The target is Centromere protein M: MAGVLRSCGAWNVDSVISFLIVATGQLCDKVFEVIQGSTRNRKYLIAVHKCESVSDILRSKPDLHVDFVVFAFDGRISHHVSEVEKNISLLDEFFIISGRACLVNCYGSPNTMGLMGHTANRLRDRYCLRLLSANVYNSEGLKNLGDRILNLAEALMGVNSGVPDLNMLTLL

The starting design is a 63-residue minibinder: MRSDIKRRVSRANGYELEIVEDEKLYQMTITDANGNVIAVLLTSDLADFAEAERIGEAWIDRQ

Co-folded model of the target and the binder:
Amino acid sequence: MAGVLRSCGAWNVDSVISFLIVATGQLCDKVFEVIQGSTRNRKYLIAVHKCESVSDILRSKPDLHVDFVVFAFDGRISHHVSEVEKNISLLDEFFIISGRACLVNCYGSPNTMGLMGHTANRLRDRYCLRLLSANVYNSEGLKNLGDRILNLAEALMGVNSGVPDLNMLTLL
Amino acid sequence: MRSDIKRRVSRANGYELEIVEDEKLYQMTITDANGNVIAVLLTSDLADFAEAERIGEAWIDRQ
């Protein structure tokens, strides 16, 4: 697996959490917005980077420091799912093994189940990543997404979460 | 409260720092000399705008 991004090792110095959002431009922007909206009351600096493809970051910013990766997709769109799998294969294995990434299924209908749900669950199970589901076409569905993303990253990094290191071991 | 967007431009190490504040939520966009965005930093609840400038400049200096 090609090392796209430099793994950060143990967090201990800067009180900075660096995120990479991997999604189509519209979904990248929506995920960025919800992270931005959840920044209040966080006692650390959040750095955010966006790309549609991990290959783009490999070309333009090969030494970029990233702590946590967010893969956002619409589970109804098979091309989005294929792109997520491709992008996961380009990441340093550290992100996957350590659970320093999550999946976000951004489907458009809150009541659509079946194949879309199974497809997202297949990604979760195959890569052992946390899966978050949010209806990004509904403002209520977006409200908690940023907090859920930030809470996952905090738990893994041990930053201002109050979560013991045992939770990080569990996530690994 | 100073509402609205505030903008500051500061050059350190060839980078430019743009800071936007809304209700004590700060977004710092850092661009290189070519205008490419190299980072977006988010933070909140700083004592004043000058603290945001110091944080952004310190981040730039570490690059």

The site lies along a target strand running from Leu45 to His49. The binder lays its fourth strand alongside, with backbone hydrogen bonds from its Val40 and Leu42 to the target's Val48 and Ile46. Next to the strand, a target helix presents Phe32, Gln36 and Thr39, and nearby loops carry the positively charged Arg40, Arg42, Lys43 and Lys61. All structures and binding effects described here are computed predictions, and none has been measured.

Each mutant changes the binder and is compared with the working design, the best sequence so far, which at first is the starting design.

Glu23→His/Leu41→Val scores far below the working design. The binder's loop residue Glu23 makes a backbone hydrogen bond to the target's Arg40, while Leu41, on the pairing strand, rests against the target's Leu45 and Ala47. Valine is shorter and may not cover that hydrophobic patch. The mutant cannot be placed reliably on the target, though, and either mutation could be responsible.

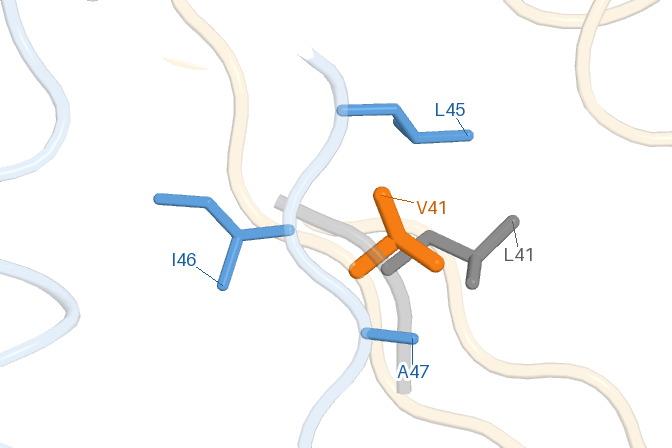
Leu41→Val laid onto the earlier design's pose, with the old side chain in gray, the new one in orange and the target's Leu45, Ile46 and Ala47 in blue. Here and below, any dashes link polar atoms that lie close in one sampled model; only those that persist from model to model count as bonds in the text.

Leu25→Tyr scores below the working design. From the binder's third strand, Leu25 leans on the target's Thr39 and Arg40, where the helix gives way to a loop. There is no trustworthy model of the mutant complex, but a large, rigid ring plausibly fits this corner less well than leucine.

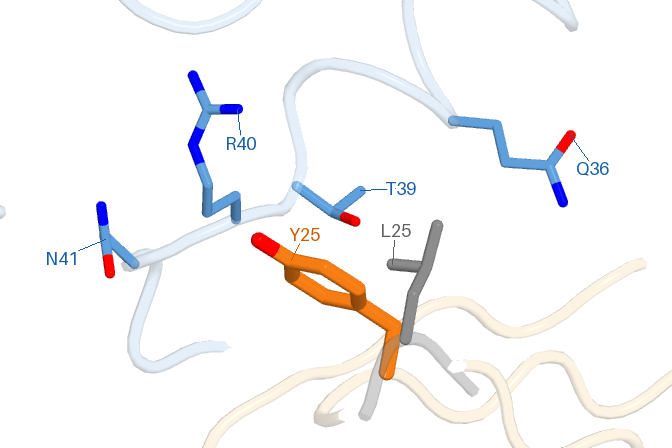
Leu25→Tyr beside the target's Gln36, Thr39, Arg40 and Asn41.

With Leu42→His, the binder scores far below the working design. Its Leu42 pairs with the target's strand through the backbone and fits its side chain against the target's Phe32, Gln36 and Ile46. The mutant has no dependable docked position, probably because a polar ring is a poor match for this largely hydrophobic hollow.

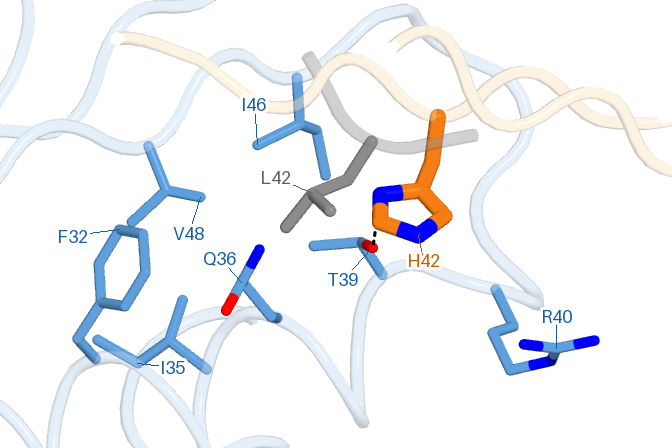
Leu42→His among the target's Phe32, Ile35, Gln36, Thr39 and Ile46.

Ala39→Val scores far above the working design. Alanine at this point on the binder's pairing strand only grazes the target's His49, whereas valine settles against both His49 and Ala47. Its extra methyl groups probably fill unused space, and its branched shape favors a strand. Elsewhere, the binder's Asp45 gains a salt bridge to the target's Lys43, and the binder's Ile55 loses touch with the target's Leu45. Val39 joins the working design.

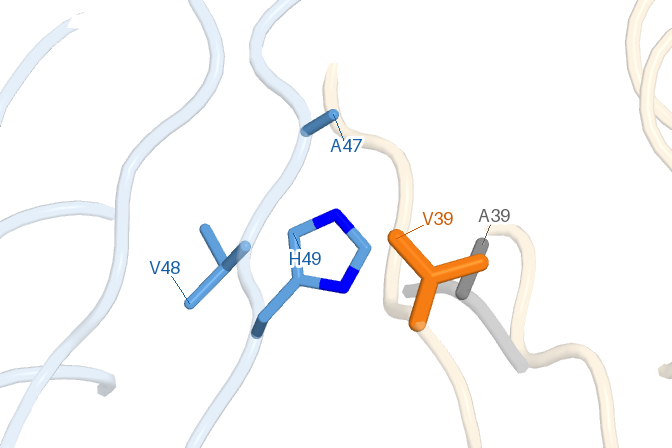
Ala39→Val opposite the target's Ala47, Val48 and His49.

The pair Leu42→Ser/Ala58→Leu scores far below this updated design, and the resulting complex is too uncertain to read. Small, polar serine would be expected to leave the hollow by the target's Phe32 and Ile46 unfilled. Ala58, in the binder's helix, has no consistent contact with the target, but a leucine there could disturb the binder's own fold, so the blame cannot be assigned to one position.

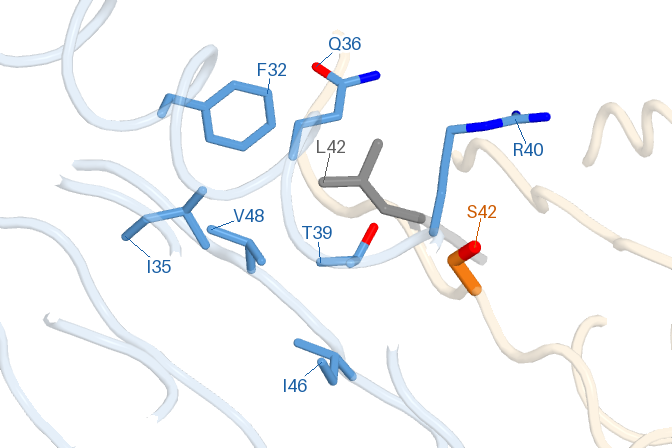
Leu42→Ser with the target's Phe32, Ile35, Gln36, Thr39 and Ile46.

Gln27→Pro/Leu42→Met also scores far below the working design. Methionine keeps leucine's contacts and reaches the target's Thr39 and Val48 as well. On the binder's third strand, however, Gln27 lies against the target's Phe32 and hydrogen-bonds to its Gln36, and proline manages only a glancing touch on Gln36. Proline also lacks the backbone NH that strands use for pairing, making it the likelier culprit. New hydrogen bonds from the binder's Thr43 to the target's backbone do not rescue the mutant.

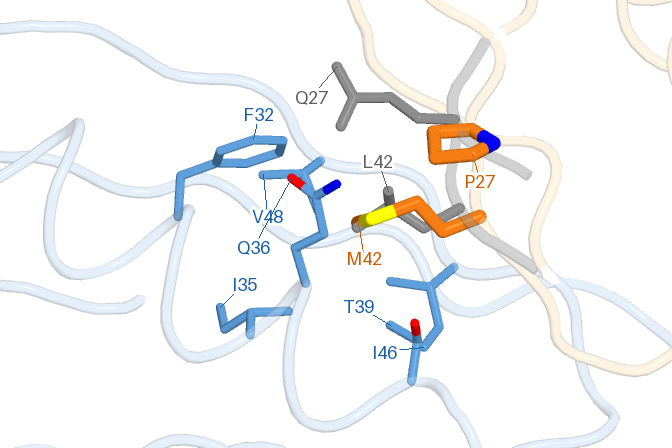
Gln27→Pro/Leu42→Met near the target's Phe32, Gln36, Thr39, Ile46 and Val48.

Ile38→Asp/Ile60→Leu scores above the working design. At the start of the binder's pairing strand, Ile38 rests against the target's Lys61. Aspartate turns that contact into a salt bridge and preserves the backbone hydrogen bonds to the target's His49 and Lys61. Position 60, in the binder's helix, makes no lasting contact with either side chain. An acid beside a lysine makes chemical sense, but this mutant cannot show which change helps. Both are carried forward.

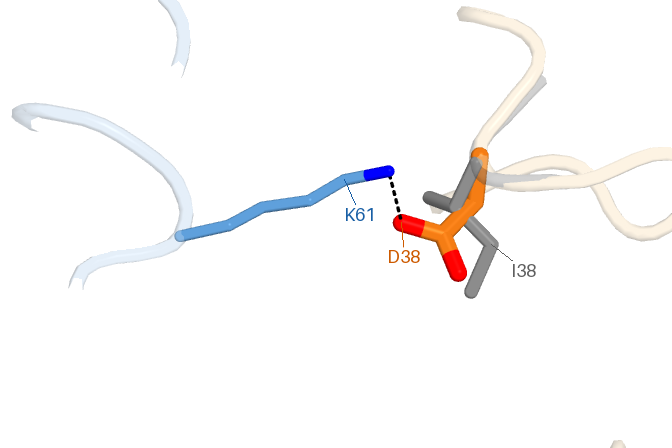
Ile38→Asp next to the target's Lys61.

Leu25→Asp scores below the new working design. The aspartate forms a salt bridge with the target's Arg40, but leucine's packing against Thr39 and Arg40 disappears, as do the backbone hydrogen bonds from the binder's Asp22 and Glu23 to that arginine. The charge pair seems to be worth less than the arrangement it displaces.

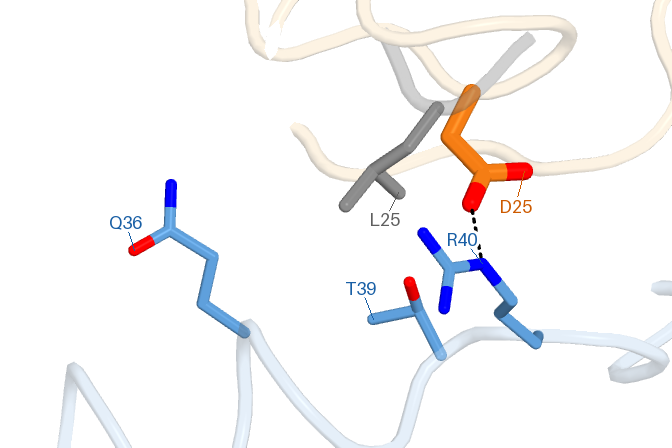
Leu25→Asp with the target's Gln36, Thr39 and Arg40.

Asp22→Glu/Val40→Thr scores about level with the working design. Threonine has nearly valine's shape, and it keeps both the contact with the target's Phe32 and the backbone pairing with Val48. Glutamate, on the binder's second strand, loses Asp22's hydrogen bond to the target's Arg40, while the neighboring Glu23 picks up a salt bridge to it. Several other contacts come and go, and the exchanges may simply cancel.

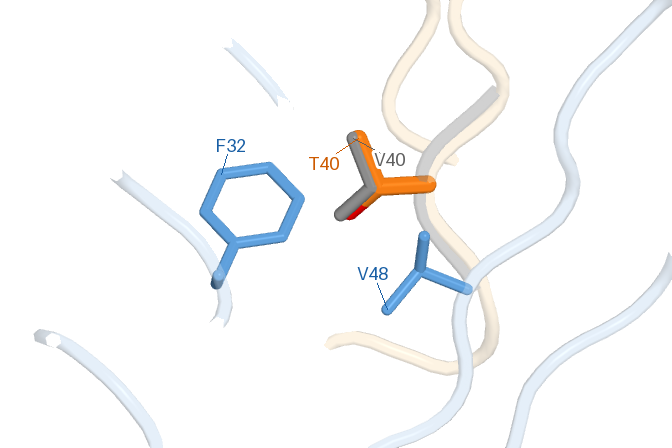
Val40→Thr beside the target's Phe32 and Val48.

With Tyr26→Phe, the score hardly moves. Neither ring at this position on the binder's third strand engages the target consistently, and the hydroxyl appears dispensable.

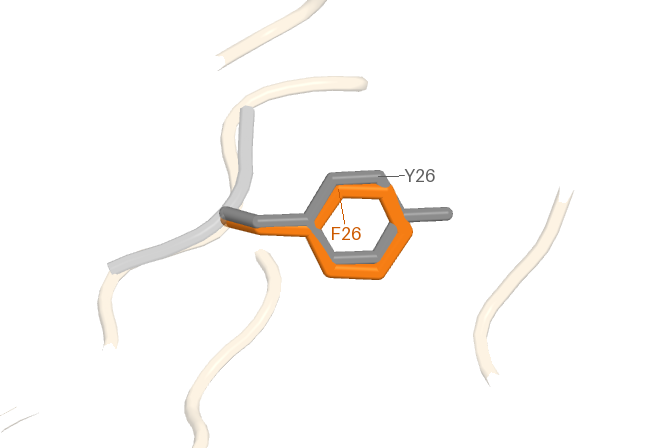
Tyr26→Phe, with no target residue near enough to draw.

Asp22→Glu/Asp45→Asn scores about the same as the working design. This time the binder's Glu22 retains the backbone hydrogen bond to the target's Arg40. In the loop after the pairing strand, the binder's Asp45 sits against the target's Lys43, whereas asparagine merely brushes Arg42 and Lys43. A negative charge at binder position 45 does not look essential, despite those basic neighbors.

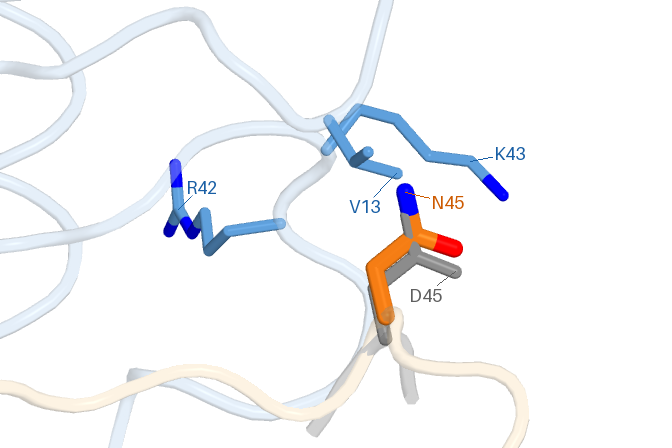
Asp45→Asn near the target's Val13, Arg42 and Lys43.

Asp38→Ala scores on a par with the working design. Alanine gives up the salt bridge to the target's Lys61, but the backbone hydrogen bonds to His49 and Lys61 survive. The salt bridge therefore seems to add little, and the earlier gain from Ile38→Asp/Ile60→Leu may owe more to removing the isoleucine at 38 or to the change at 60. The working design keeps Asp38.

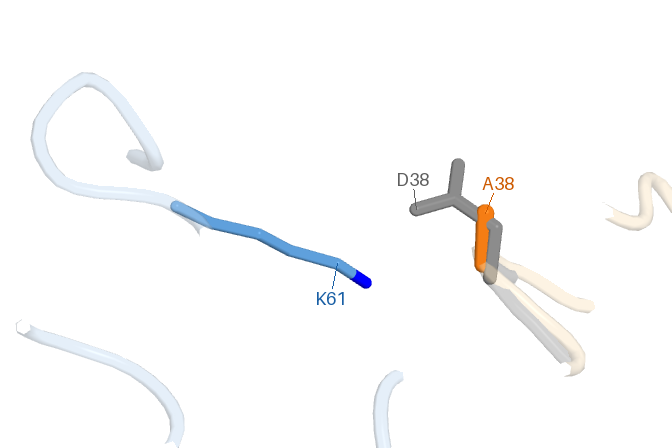
Asp38→Ala alongside the target's Lys61.

Gln27→Tyr scores far below the working design. Tyrosine lies against the target's Gln36 but reproduces neither glutamine's hydrogen bond to it nor the contact with Phe32. The binder's Asp22 also loses its hydrogen bond to the target's Arg40, although the binder's Ser44 gains one to the backbone of the target's Arg42. As a single mutation, this is good evidence that a slim, hydrogen-bonding side chain suits position 27.

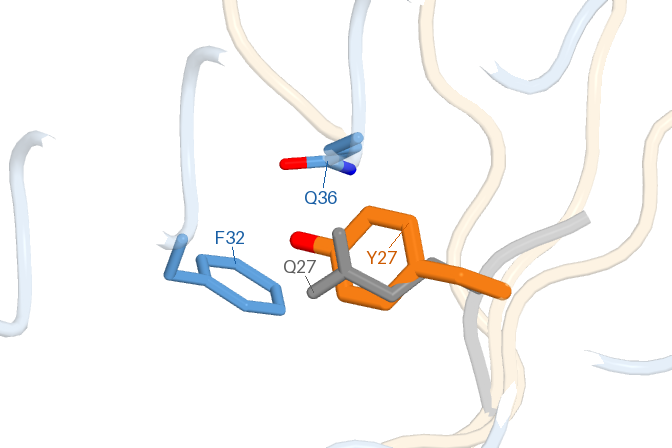
Gln27→Tyr facing the target's Phe32 and Gln36.

The double mutant Leu25→Val/Leu42→Met scores below the working design. Methionine again preserves leucine's contacts, here adding the target's Val48. The shorter valine still touches the target's Arg40 but no longer reaches Thr39, and the hydrogen bond from the binder's Asp22 to that arginine is lost. Reduced reach at position 25 would fit the other results there, though a cost from methionine cannot be excluded.

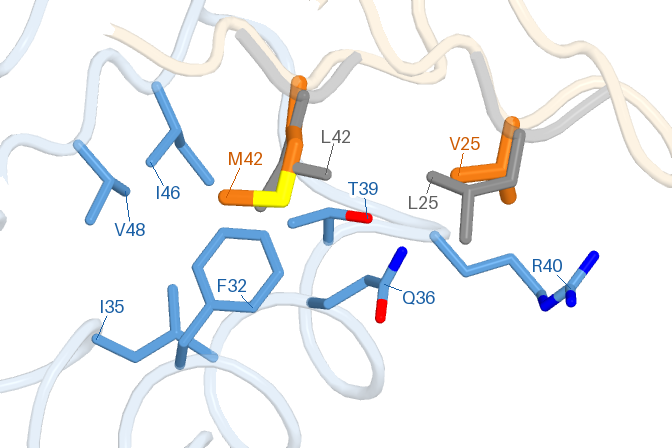
Leu25→Val/Leu42→Met with the target's Phe32, Gln36, Thr39, Arg40, Ile46 and Val48.

Leu25→Tyr/Asp38→Asn scores far below the working design. No reliable complex emerges, so the new contacts are unknown. The mutations remove the leucine beside the target's Thr39 and Arg40 and the charge facing its Lys61. Since Tyr25 is unfavorable alone and Ala38 is tolerated, suspicion falls on the tyrosine, but asparagine may add to the drop.

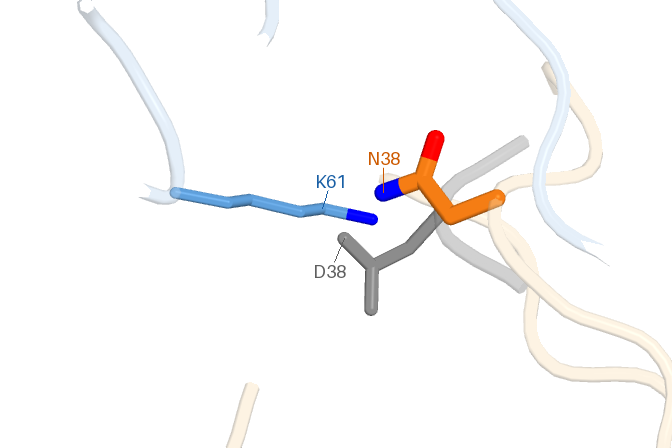
Asp38→Asn by the target's Lys61.

Val40→Thr/Ser44→Ala scores above the working design, and both mutations are kept. Threonine holds on to valine's contacts with the target's Phe32 and Val48. In the binder's loop, Ser44 hydrogen-bonds to the backbone of the target's Asn41, whereas alanine nestles against the target's Arg40. Thr40 brings no gain when paired with Glu22, which hints that the alanine matters, but neither mutation is tested alone.

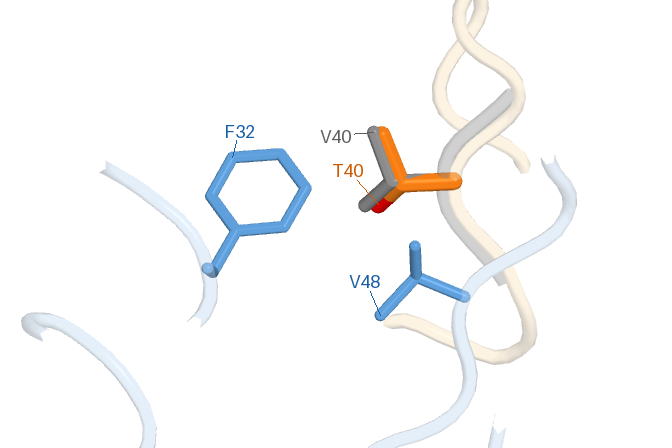
Val40→Thr with the target's Phe32 and Val48.

That mutant is the best design overall. It carries Ile38→Asp/Ala39→Val/Val40→Thr/Ser44→Ala/Ile60→Leu, scores far above the starting design and has a confidently predicted interface, in which the binder's helix also places Trp59 against the target's Val16, Leu45 and Ala47.

Its sequence is: MRSDIKRRVSRANGYELEIVEDEKLYQMTITDANGNVDVTLLTADLADFAEAERIGEAWLDRQ

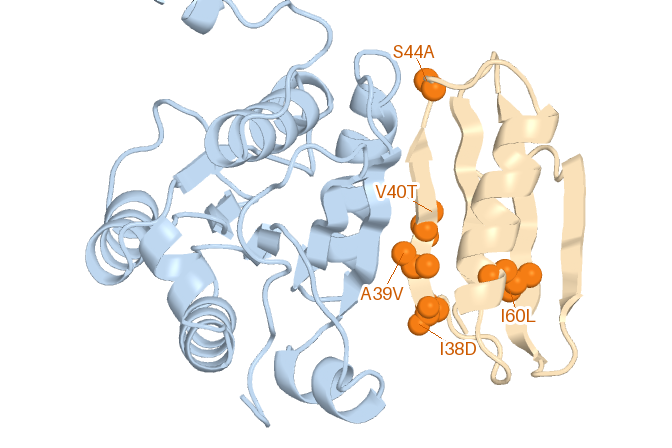
The whole final complex, with the target in pale blue, the binder in pale orange and the side chains that differ from the start as orange spheres.

Against this target, the predictions favor a binder strand, here positions 38 to 43, that pairs with the backbone of the target's Ile46 and Val48 and covers the hydrophobic surface around them. Valine at binder position 39, against the target's Ala47 and His49, gives the clearest gain. Leucine is favored at 42, between the target's helix and strand, and the best design keeps it at 41 too. Position 40 accepts valine or threonine beside the target's Phe32, and threonine does well in combination with alanine at 44. On the binder's neighboring strand, the preferred residues are a glutamine at 27 to hydrogen-bond with the target's Gln36 and a leucine at 25 to span its Thr39 and Arg40.

The predictions argue against polar residues at binder position 42, tyrosine or aspartate at 25 and tyrosine at 27. Proline at 27, valine at 25 or 41 and methionine at 42 appear only in lower-scoring double mutants, so the case against each is less direct. Binder positions 22, 26, 38 and 45 each tolerate a modest change. Although the site is lined with basic residues, well-fitted packing and preserved hydrogen bonds seem to do more for predicted binding than added salt bridges.